# Changes to a minibinder against a Frigidibacter polyketide cyclase

The target is the Frigidibacter protein annotated as polyketide cyclase / dehydrase and lipid transport.

Target sequence: MKFSTKEDIEAPVAFVFAELSDFDGFERAAMRRGATIKRLDRRTEPVAGMSWALEFRWRGRERKMVTDMTAYDPPQAMAFLAESAGFEMVLELSFLEMSRRRTRLAVELQIKPRTLASRIMLQSLKLGKAKLSRKFAARVRMAADEIEARHLKQQS

Starting binder sequence: ESLLEEVLRFDDEFDREEEEEAEEESSSSSSSSGSFFFRRSMSAAAQIFLWLINFVATLEDLAQ

Co-folded model of the target and the binder:
């Protein structure tokens, strides 16, 4: 199952990329929500091969996920491969400089089943893919809006 | 159909959890401009990555 959206952001490409590659901010936000997050690699700078093991509670259940960054090409692209018990996710972000002050962010998410039960469940969800796609796009738009707001605030 | 609605409910839960966290933080600083600071405390990266993680966690719940 594949989701895709593009959002234009009124900010320079380097700024947009930096905001979305704020992995320390991501880790802090996860820990504030009660997650255990552990780096599985020893890298001190962002590069392909960074890896996170996440353990968290969701709807009363313990969940585990491992995420690897599979590509890191600033300021143009980054990609991730994540695995949970039943699913594999490929996330790709690409950044096109439209002008000095405008960036087009393209986000692609592919979700693949790892089990028969997961495959059957995803097949059942295909009837609602349009609604899921709108939720996905809305979330990316919200992130884009946050980036624009932070950029404007920086220009004091 | 009801499966779809259960999957989509996580989006509201994700936003509600953020609001509850902001309310707890704002109880000491909400008397001025502090409340809009709490709304922007989640980074753009967290908005996408944590949301996706919770999406997959919801799929895991329903696949079992």
């Amino acid at each position: 199952m594949k989701f895709s959206t593009k959002e234009d952001i009124e900010a320079p490409v380097a700024f947009v990329f930096a905001e979305l590659s704020d992995f320390d901010g991501f880790e802090r936000a996860a820990m504030r929500r009660g997650a255990t997050i552990k780096r599985l690699d020893r890298r001190t700078e962002p590069v392909a091969g960074m890896s996170w093991a996440l353990e968290f509670r969701w709807r009363g259940r313990e969940r585990k996920m491992v995420t690897d960054m599979t590509a890191y090409d600033p300021p143009q692209a980054m990609a991730f491969l994540a695995e949970s018990a039943g699913f594999e996710m490929v996330l790709e972000l690409s950044f096109l400089e439209m002008s000095r002050r405008r960036t087009r962010l393209a986000v692609e998410l592919q979700i693949k089943p790892r089990t028969l039960a997961s495959r059957i469940m995803l097949q059942s969800l295909k009837l609602g893919k349009a609604k899921l796609s709108r939720k996905f796009a809305a979330r990316v738009r919200m992130a884009a809006d946050e980036i624009e707001a932070r950029h404007l605030k920086q220009q004091s | 159909e009801s499966l779809l609605e259960e999957v989509l409910r996580f989006d509201d839960e994700f936003d509600r959890e953020e609001e509850e966290e902001a309310e707890e933080e704002s109880s000491s600083s909400s008397s001025s401009s502090g409340s809009f600071f709490f709304r922007r405390s989640m980074s753009a990266a967290a908005q996408i990555f944590l949301w996706l993680i919770n999406f997959v966690a919801t799929l895991e719940d329903l696949a079992q």

Every structure and outcome here is computed, and none rests on measured binding.

## Round 1: alanine 45 to phenylalanine, tryptophan 51 to tyrosine

Per the model, these changes to the binder's third helix probably boost affinity for the target. Ala45 touches only target Leu20, whereas Phe45 also reaches Phe23, Phe26 and Phe80. The smaller Tyr51 keeps target Arg139 but loses Lys135 and Phe136. Filling an aromatic pocket plausibly explains the gain, although neither change is tested alone. This variant becomes the incumbent, the best design so far.

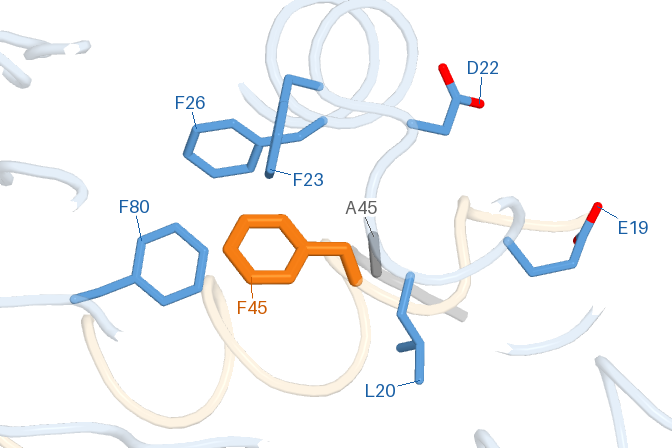
Alanine 45 to phenylalanine near target Leu20, Phe23, Phe26 and Phe80, with the old side chain gray, the new one orange and target residues blue. These views use one predicted model apiece and draw its polar contacts as dashes; the text counts only contacts that most of the models share.

## Round 2: leucine 3 to proline, alanine 44 to lysine, phenylalanine 49 to methionine

Given these changes, predicted binding rises. In the third helix, Lys44 keeps target Ile147, leaves Leu20 and forms a salt bridge with Glu146, despite the like charge of Arg150 nearby. The flexible Met49 retains target Phe26 and Thr67, trading Met89 and Leu91 for Phe80. In the first helix, Pro3 only grazes the target where leucine lay against Met121 and Leu125. The credit cannot be divided, and all three pass into the new incumbent.

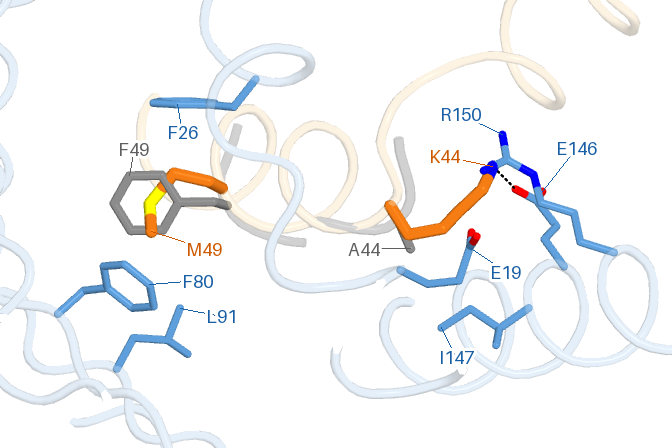
Phenylalanine 49 to methionine and alanine 44 to lysine, with target Phe26, Phe80, Glu146 and Ile147.

## Round 3: leucine 8 to glutamate, lysine 44 to glutamine, alanine 46 to methionine, glutamine 47 to leucine

If these changes are introduced, the predicted verdict is severe impairment. Glu8, in the first helix, pairs with target Lys131 but gives up leucine's contacts with Leu132 and Lys135. Gln44 loses the bridge to target Glu146, Met46 spreads beyond Phe26 to Gly25 and Ala29, and Leu47 finds no lasting partner. Lost nonpolar packing at position 8 or crowding at 46 may be responsible. The incumbent stays.

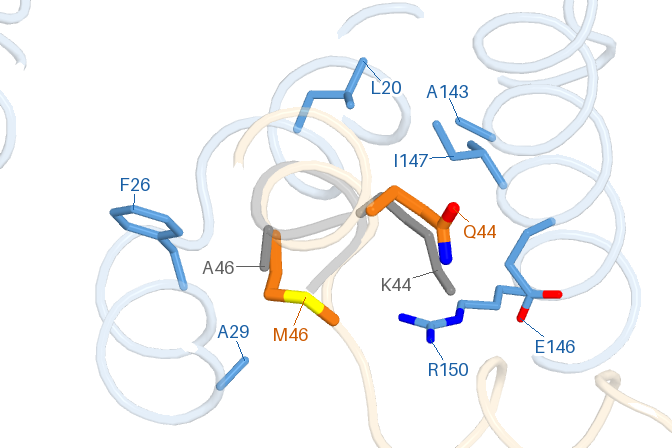
Lysine 44 to glutamine and alanine 46 to methionine, with target Phe26, Ala29, Glu146 and Ile147.

## Round 4: arginine 40 to lysine, methionine 42 to glutamate

The model suggests that this pair leaves affinity essentially unaltered. Lys40, in the second helix, preserves a backbone hydrogen bond to target Arg150 but lies near the positive Lys153. Glu42, in the following loop, exchanges contacts with target Ala29 and Arg150 for salt bridges to Arg32 and Arg33. Such bridges may barely repay the cost of shedding water, and neither change is kept.

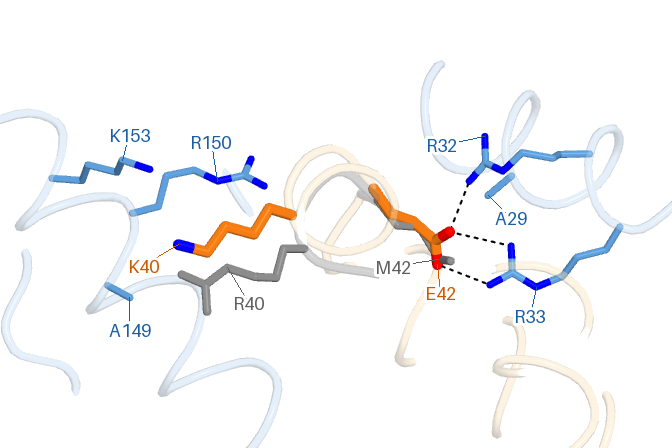
Methionine 42 to glutamate and arginine 40 to lysine, with target Arg32, Arg33, Arg150 and Lys153.

## Round 5: isoleucine 53 to alanine, asparagine 54 to glycine, leucine 62 to alanine

With these truncations in the third helix, predicted binding stays level. Ala53 loses target Leu54 but holds Phe56 and Met65, Gly54 loosens its contact with Phe56 and Trp58, and Ala62 still meets Met121. The larger side chains appear dispensable, but the incumbent stands.

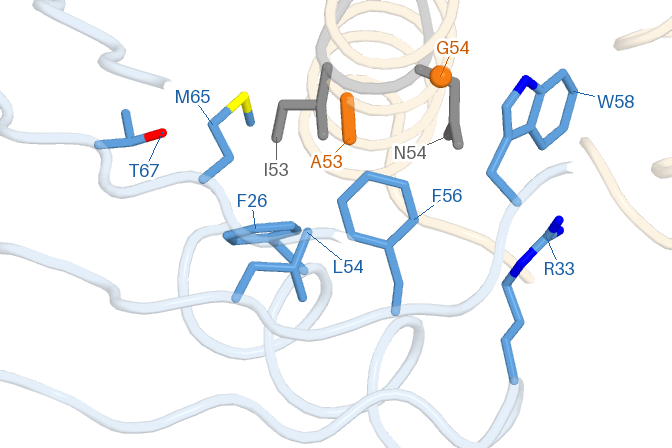
Isoleucine 53 to alanine and asparagine 54 to glycine, with target Leu54, Phe56, Trp58 and Met65.

## Round 6: lysine 44 to leucine, alanine 46 to valine, leucine 50 to isoleucine

The computed verdict on this set is impairment. Leu44 swaps the bridge to target Glu146 for contact with Leu20 and Ala143, and Val46 adds Gly25 to Phe26. Ile50 keeps only target Arg33, losing Phe26, Ala29 and Ala30. Valine and isoleucine branch close to the backbone, which may fit poorly where the binder's third helix meets this target helix. The set is discarded.

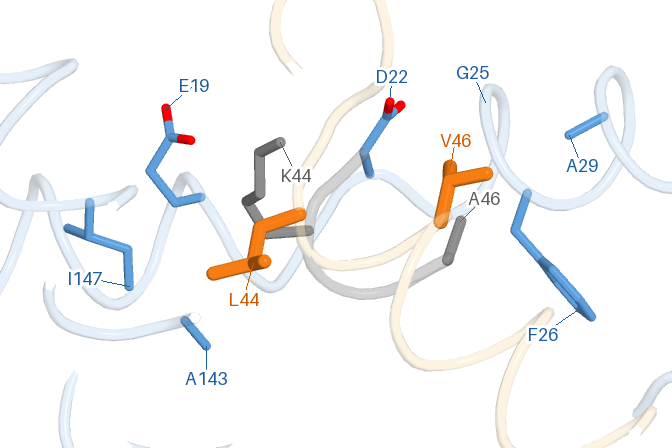
Lysine 44 to leucine and alanine 46 to valine, with target Gly25, Phe26, Ala143 and Ile147.

## Round 7: phenylalanine 38 to glutamine, lysine 44 to glutamine

Per the model, these changes probably make little difference to affinity. Gln38, in the second helix, loses the ring's contact with target Arg32. Gln44 lies against target Ala143, Glu146 and Ile147 without a salt bridge. That bridge therefore seems optional, and Gln44 is an unlikely sole cause of the drop in round 3. The incumbent remains.

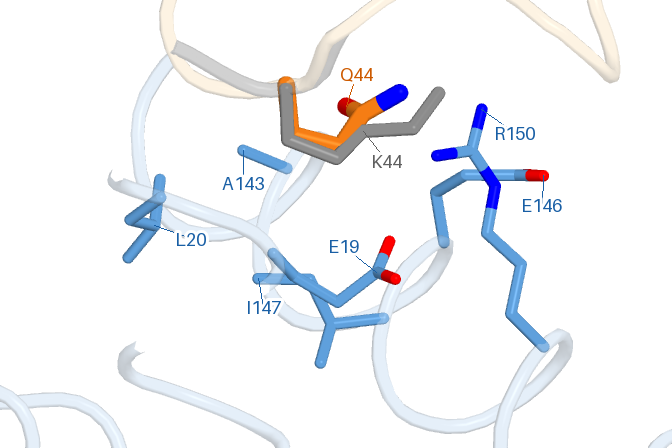
Lysine 44 to glutamine, with target Ala143, Glu146, Ile147 and Arg150.

## Round 8: serine 43 to leucine, leucine 50 to glutamate, alanine 57 to phenylalanine

Given these changes, predicted binding drops sharply, and the binder can no longer be placed reliably. In the incumbent, loop residue Ser43 hydrogen-bonds to the backbone of target Asp22, Leu50 covers Phe26, Ala29 and Ala30, and Ala57 sits against Phe56, Trp58 and Arg63. A lost hydrogen bond, a buried charge or an oversized ring could each be the cause. None is retained.

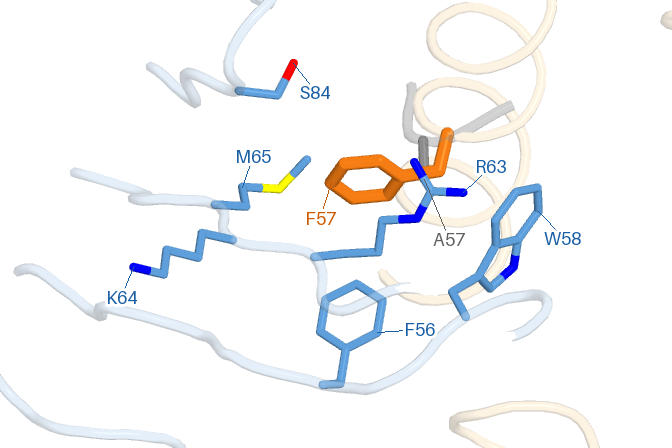
Alanine 57 to phenylalanine, with target Phe56, Trp58 and Arg63.

## Round 9: glutamate 21 to alanine, phenylalanine 45 to tryptophan, asparagine 54 to lysine

If these changes are made, binding is expected to suffer. Ala21, in the first helix, lets go of target Arg33. Trp45 meets the same pocket residues as phenylalanine, and Lys54 keeps target Phe56 and Trp58 while adding a backbone hydrogen bond to the latter. The contacts offer no clear explanation, though tryptophan may be too bulky. The incumbent holds.

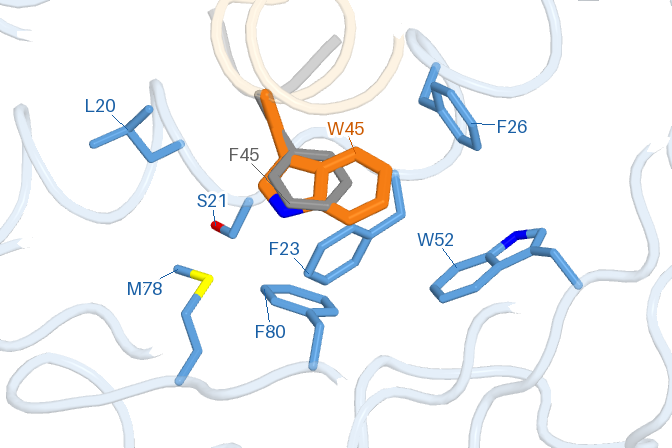
Phenylalanine 45 to tryptophan, with target Leu20, Phe23, Phe26 and Phe80.

## Round 10: aspartate 11 to tryptophan, glutamate 21 to tryptophan, serine 43 to histidine

The model indicates that these changes greatly lower affinity. Trp11 gains target Leu132 but forfeits aspartate's salt bridge to Arg139, and Trp21 shifts from Arg33 to Arg32. His43 still hydrogen-bonds to target Asp22, though no longer to its backbone. Binder Glu13, Phe14 and Glu17 all lose target Trp58, suggesting that the added bulk displaces the first helix. The variant is set aside.

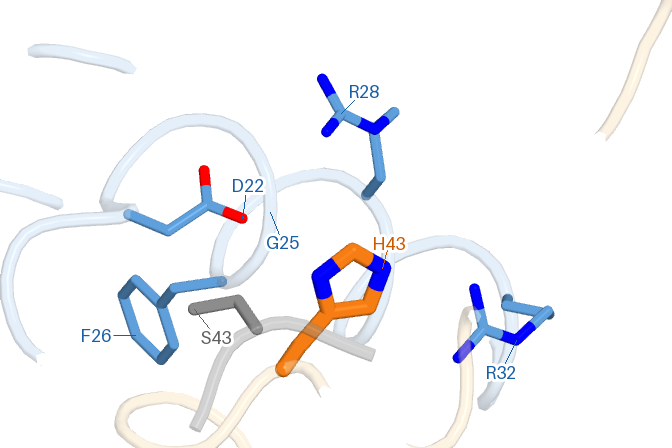
Serine 43 to histidine, with target Asp22, Gly25 and Phe26.

## Round 11: proline 3 to asparagine, phenylalanine 14 to tyrosine, phenylalanine 45 to tyrosine, glutamine 47 to arginine

Predicted binding, given these changes, drops. Asn3 and Tyr14 hydrogen-bond to target Ser124 and Arg33, respectively, and Arg47 pairs with Glu146. However, position 14 loses target Trp58, binder Val7 and Leu8 lose Leu132, and Asp11 switches its bridge from Arg139 to Lys135. Tyr45 keeps its neighbors but brings a hydroxyl into a nonpolar pocket. The new polar contacts apparently fail to compensate, so the incumbent stays.

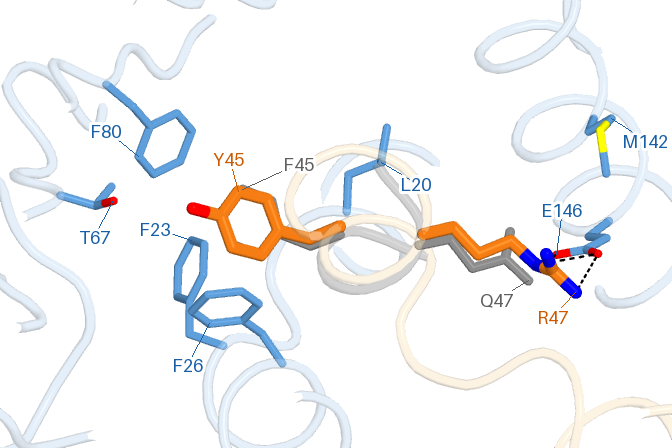
Phenylalanine 45 to tyrosine and glutamine 47 to arginine, with target Phe23, Phe26, Phe80 and Glu146.

## Round 12: glutamate 17 to alanine, phenylalanine 38 to tyrosine, leucine 50 to phenylalanine, isoleucine 53 to alanine

If these changes are introduced, the predicted verdict is improvement. Ala17 still touches target Trp58, Tyr38 loses Arg32, and Ala53 again relinquishes Leu54. Phe50 covers the same target residues as leucine: Phe26, Ala29, Ala30 and Arg33. Elsewhere, binder Leu4 gains target Leu132 and Phe55 gains Ile111. The helices may sit more snugly, but no single contact accounts for the result. All four enter the new incumbent.

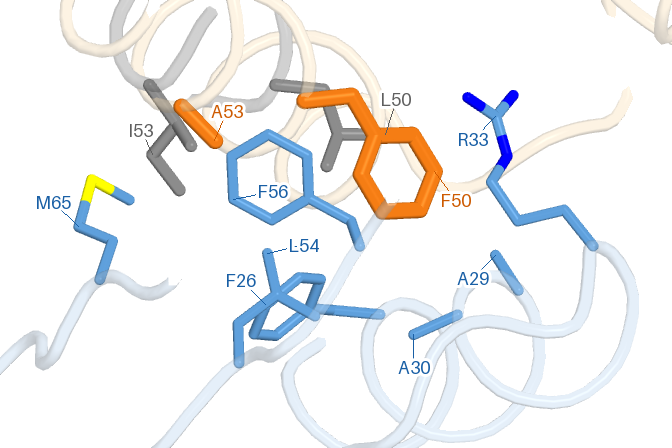
Leucine 50 to phenylalanine and isoleucine 53 to alanine, with target Phe26, Ala30, Phe56 and Met65.

## Round 13: glutamate 6 to isoleucine, serine 28 to glycine, leucine 62 to alanine

Per the model, this set probably does not alter affinity. Ile6, in the first helix, gives up a salt bridge to target Arg59, which thus seems expendable. Position 28 has no stable partner before or after, and Ala62 keeps target Met121. The incumbent is unchanged.

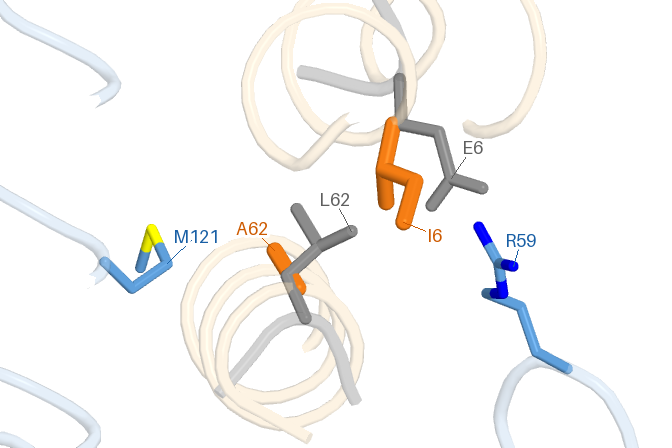
Leucine 62 to alanine and glutamate 6 to isoleucine, with target Met121 and Arg59.

## Round 14: phenylalanine 45 to arginine, alanine 46 to valine, tyrosine 51 to histidine, alanine 63 to isoleucine

With these changes, predicted binding falls steeply, and no trustworthy arrangement of the complex emerges. Arg45 would put a charge among target Phe23, Phe26 and Phe80, a likely source of trouble. Val46 and Ile63 would add bulk where alanines meet target Phe26 and the Phe87 and Met121 pair, respectively, while His51 replaces the ring lying on Arg139. All are discarded.

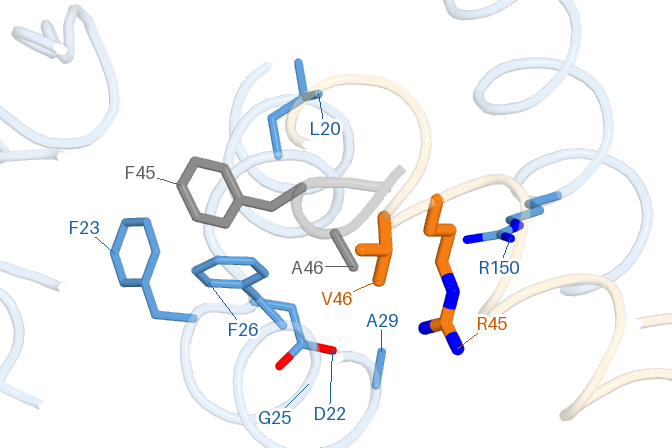
Phenylalanine 45 to arginine and alanine 46 to valine, laid onto the incumbent's pose, with target Phe23, Gly25 and Phe26.

## Round 15: glutamate 25 to aspartate, lysine 44 to alanine, phenylalanine 45 to leucine, tyrosine 51 to phenylalanine

The computed verdict here is severe impairment. The shorter Asp25, in the first helix, loses target Arg32, and Ala44 retains only Ile147. Phe51 stays on target Arg139. Leu45 touches target Leu20, Phe23 and Phe26 but no longer reaches Phe80, so an underfilled pocket is a plausible cause. The incumbent stands.

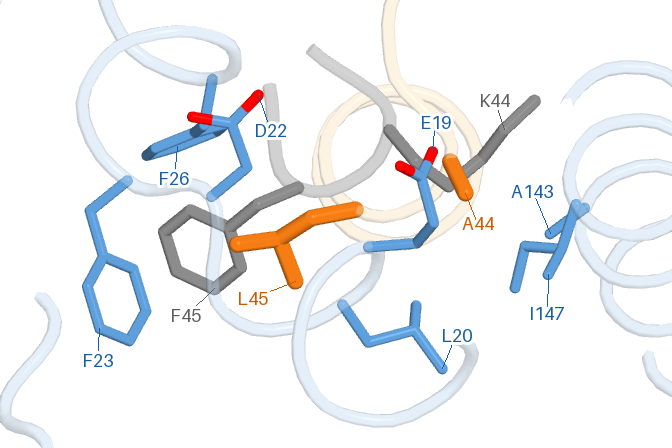
Phenylalanine 45 to leucine and lysine 44 to alanine, with target Leu20, Phe23, Phe26 and Ile147.

## Round 16: glutamate 25 to alanine, lysine 44 to alanine, isoleucine 48 to leucine, phenylalanine 50 to leucine

According to the model, these changes probably leave affinity much as it is. Ala25 and Ala44 give up target Arg32 and the Glu146 bridge, which points to position 45 or 51 for the preceding round's decline. Leu48 loses already faint contacts with target Leu20 and Leu91. Leu50 matches phenylalanine's partners, so the ring seems inessential. The incumbent is retained.

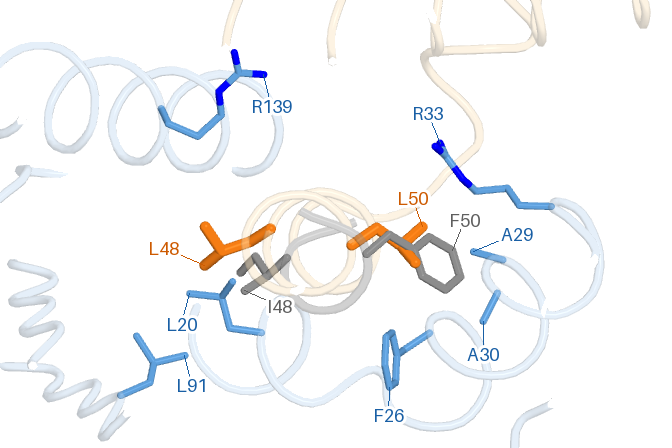
Phenylalanine 50 to leucine and isoleucine 48 to leucine, with target Leu20, Phe26, Ala30 and Leu91.

## Round 17: glutamate 21 to alanine, leucine 62 to alanine

Given this pair, predicted binding stays level. Ala21 and Ala62 maintain contact with target Arg33 and Met121, respectively, so neither site seems to need a long side chain. This also makes Trp45 or Lys54 the likelier liability in round 9. Neither change is adopted.

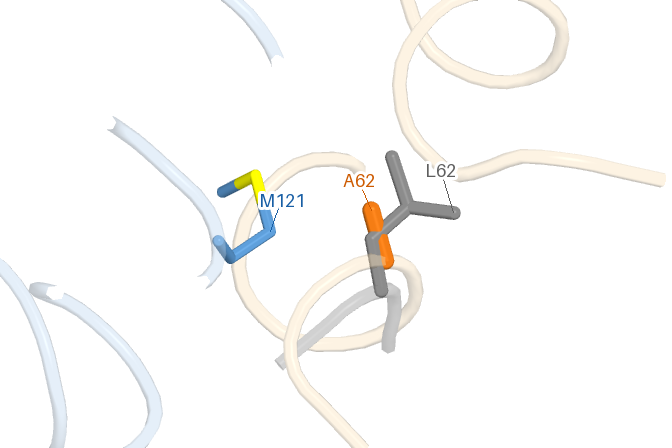
Leucine 62 to alanine, with target Met121.

## The resulting binder

The best design combines the changes of rounds 1, 2 and 12. It has a confidently modelled interface and is predicted to bind far better than the starting binder.

Final binder sequence: ESPLEEVLRFDDEFDRAEEEEAEEESSSSSSSSGSFFYRRSMSKFAQIMFYLANFVATLEDLAQ

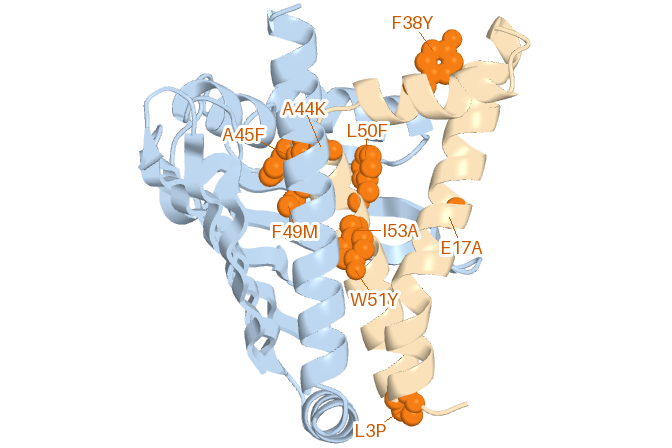
The final complex, with the target pale blue, the binder pale orange and side chains that differ from the start as orange spheres.

## What the target wants from a binder

The predictions favor a largely nonpolar third helix, although grouped changes make each preference an inference. The clearest is phenylalanine at binder position 45, among target Phe23, Phe26 and Phe80: every variant replacing it with tryptophan, tyrosine, leucine or arginine fares worse. Position 50 suits leucine or phenylalanine, and alanines fit the close approaches at 46, 57 and 63. Binder Leu52, Phe55, Val56 and Leu59 extend the nonpolar contact, and Glu60 hydrogen-bonds to the target loop from Ser84 to Gly86, though none of these is varied.

Beyond that helix, the model favors Leu8 against target Leu132, Asp11 paired with Arg139 and a small Ser43 beside Asp22. Binder positions 44, 53 and 62 appear tolerant, and extra salt bridges bring no dependable gain. The predictions argue against charge at 45 or 50, bulk at 43, 46 or 57, and trading nonpolar packing for peripheral polar contacts.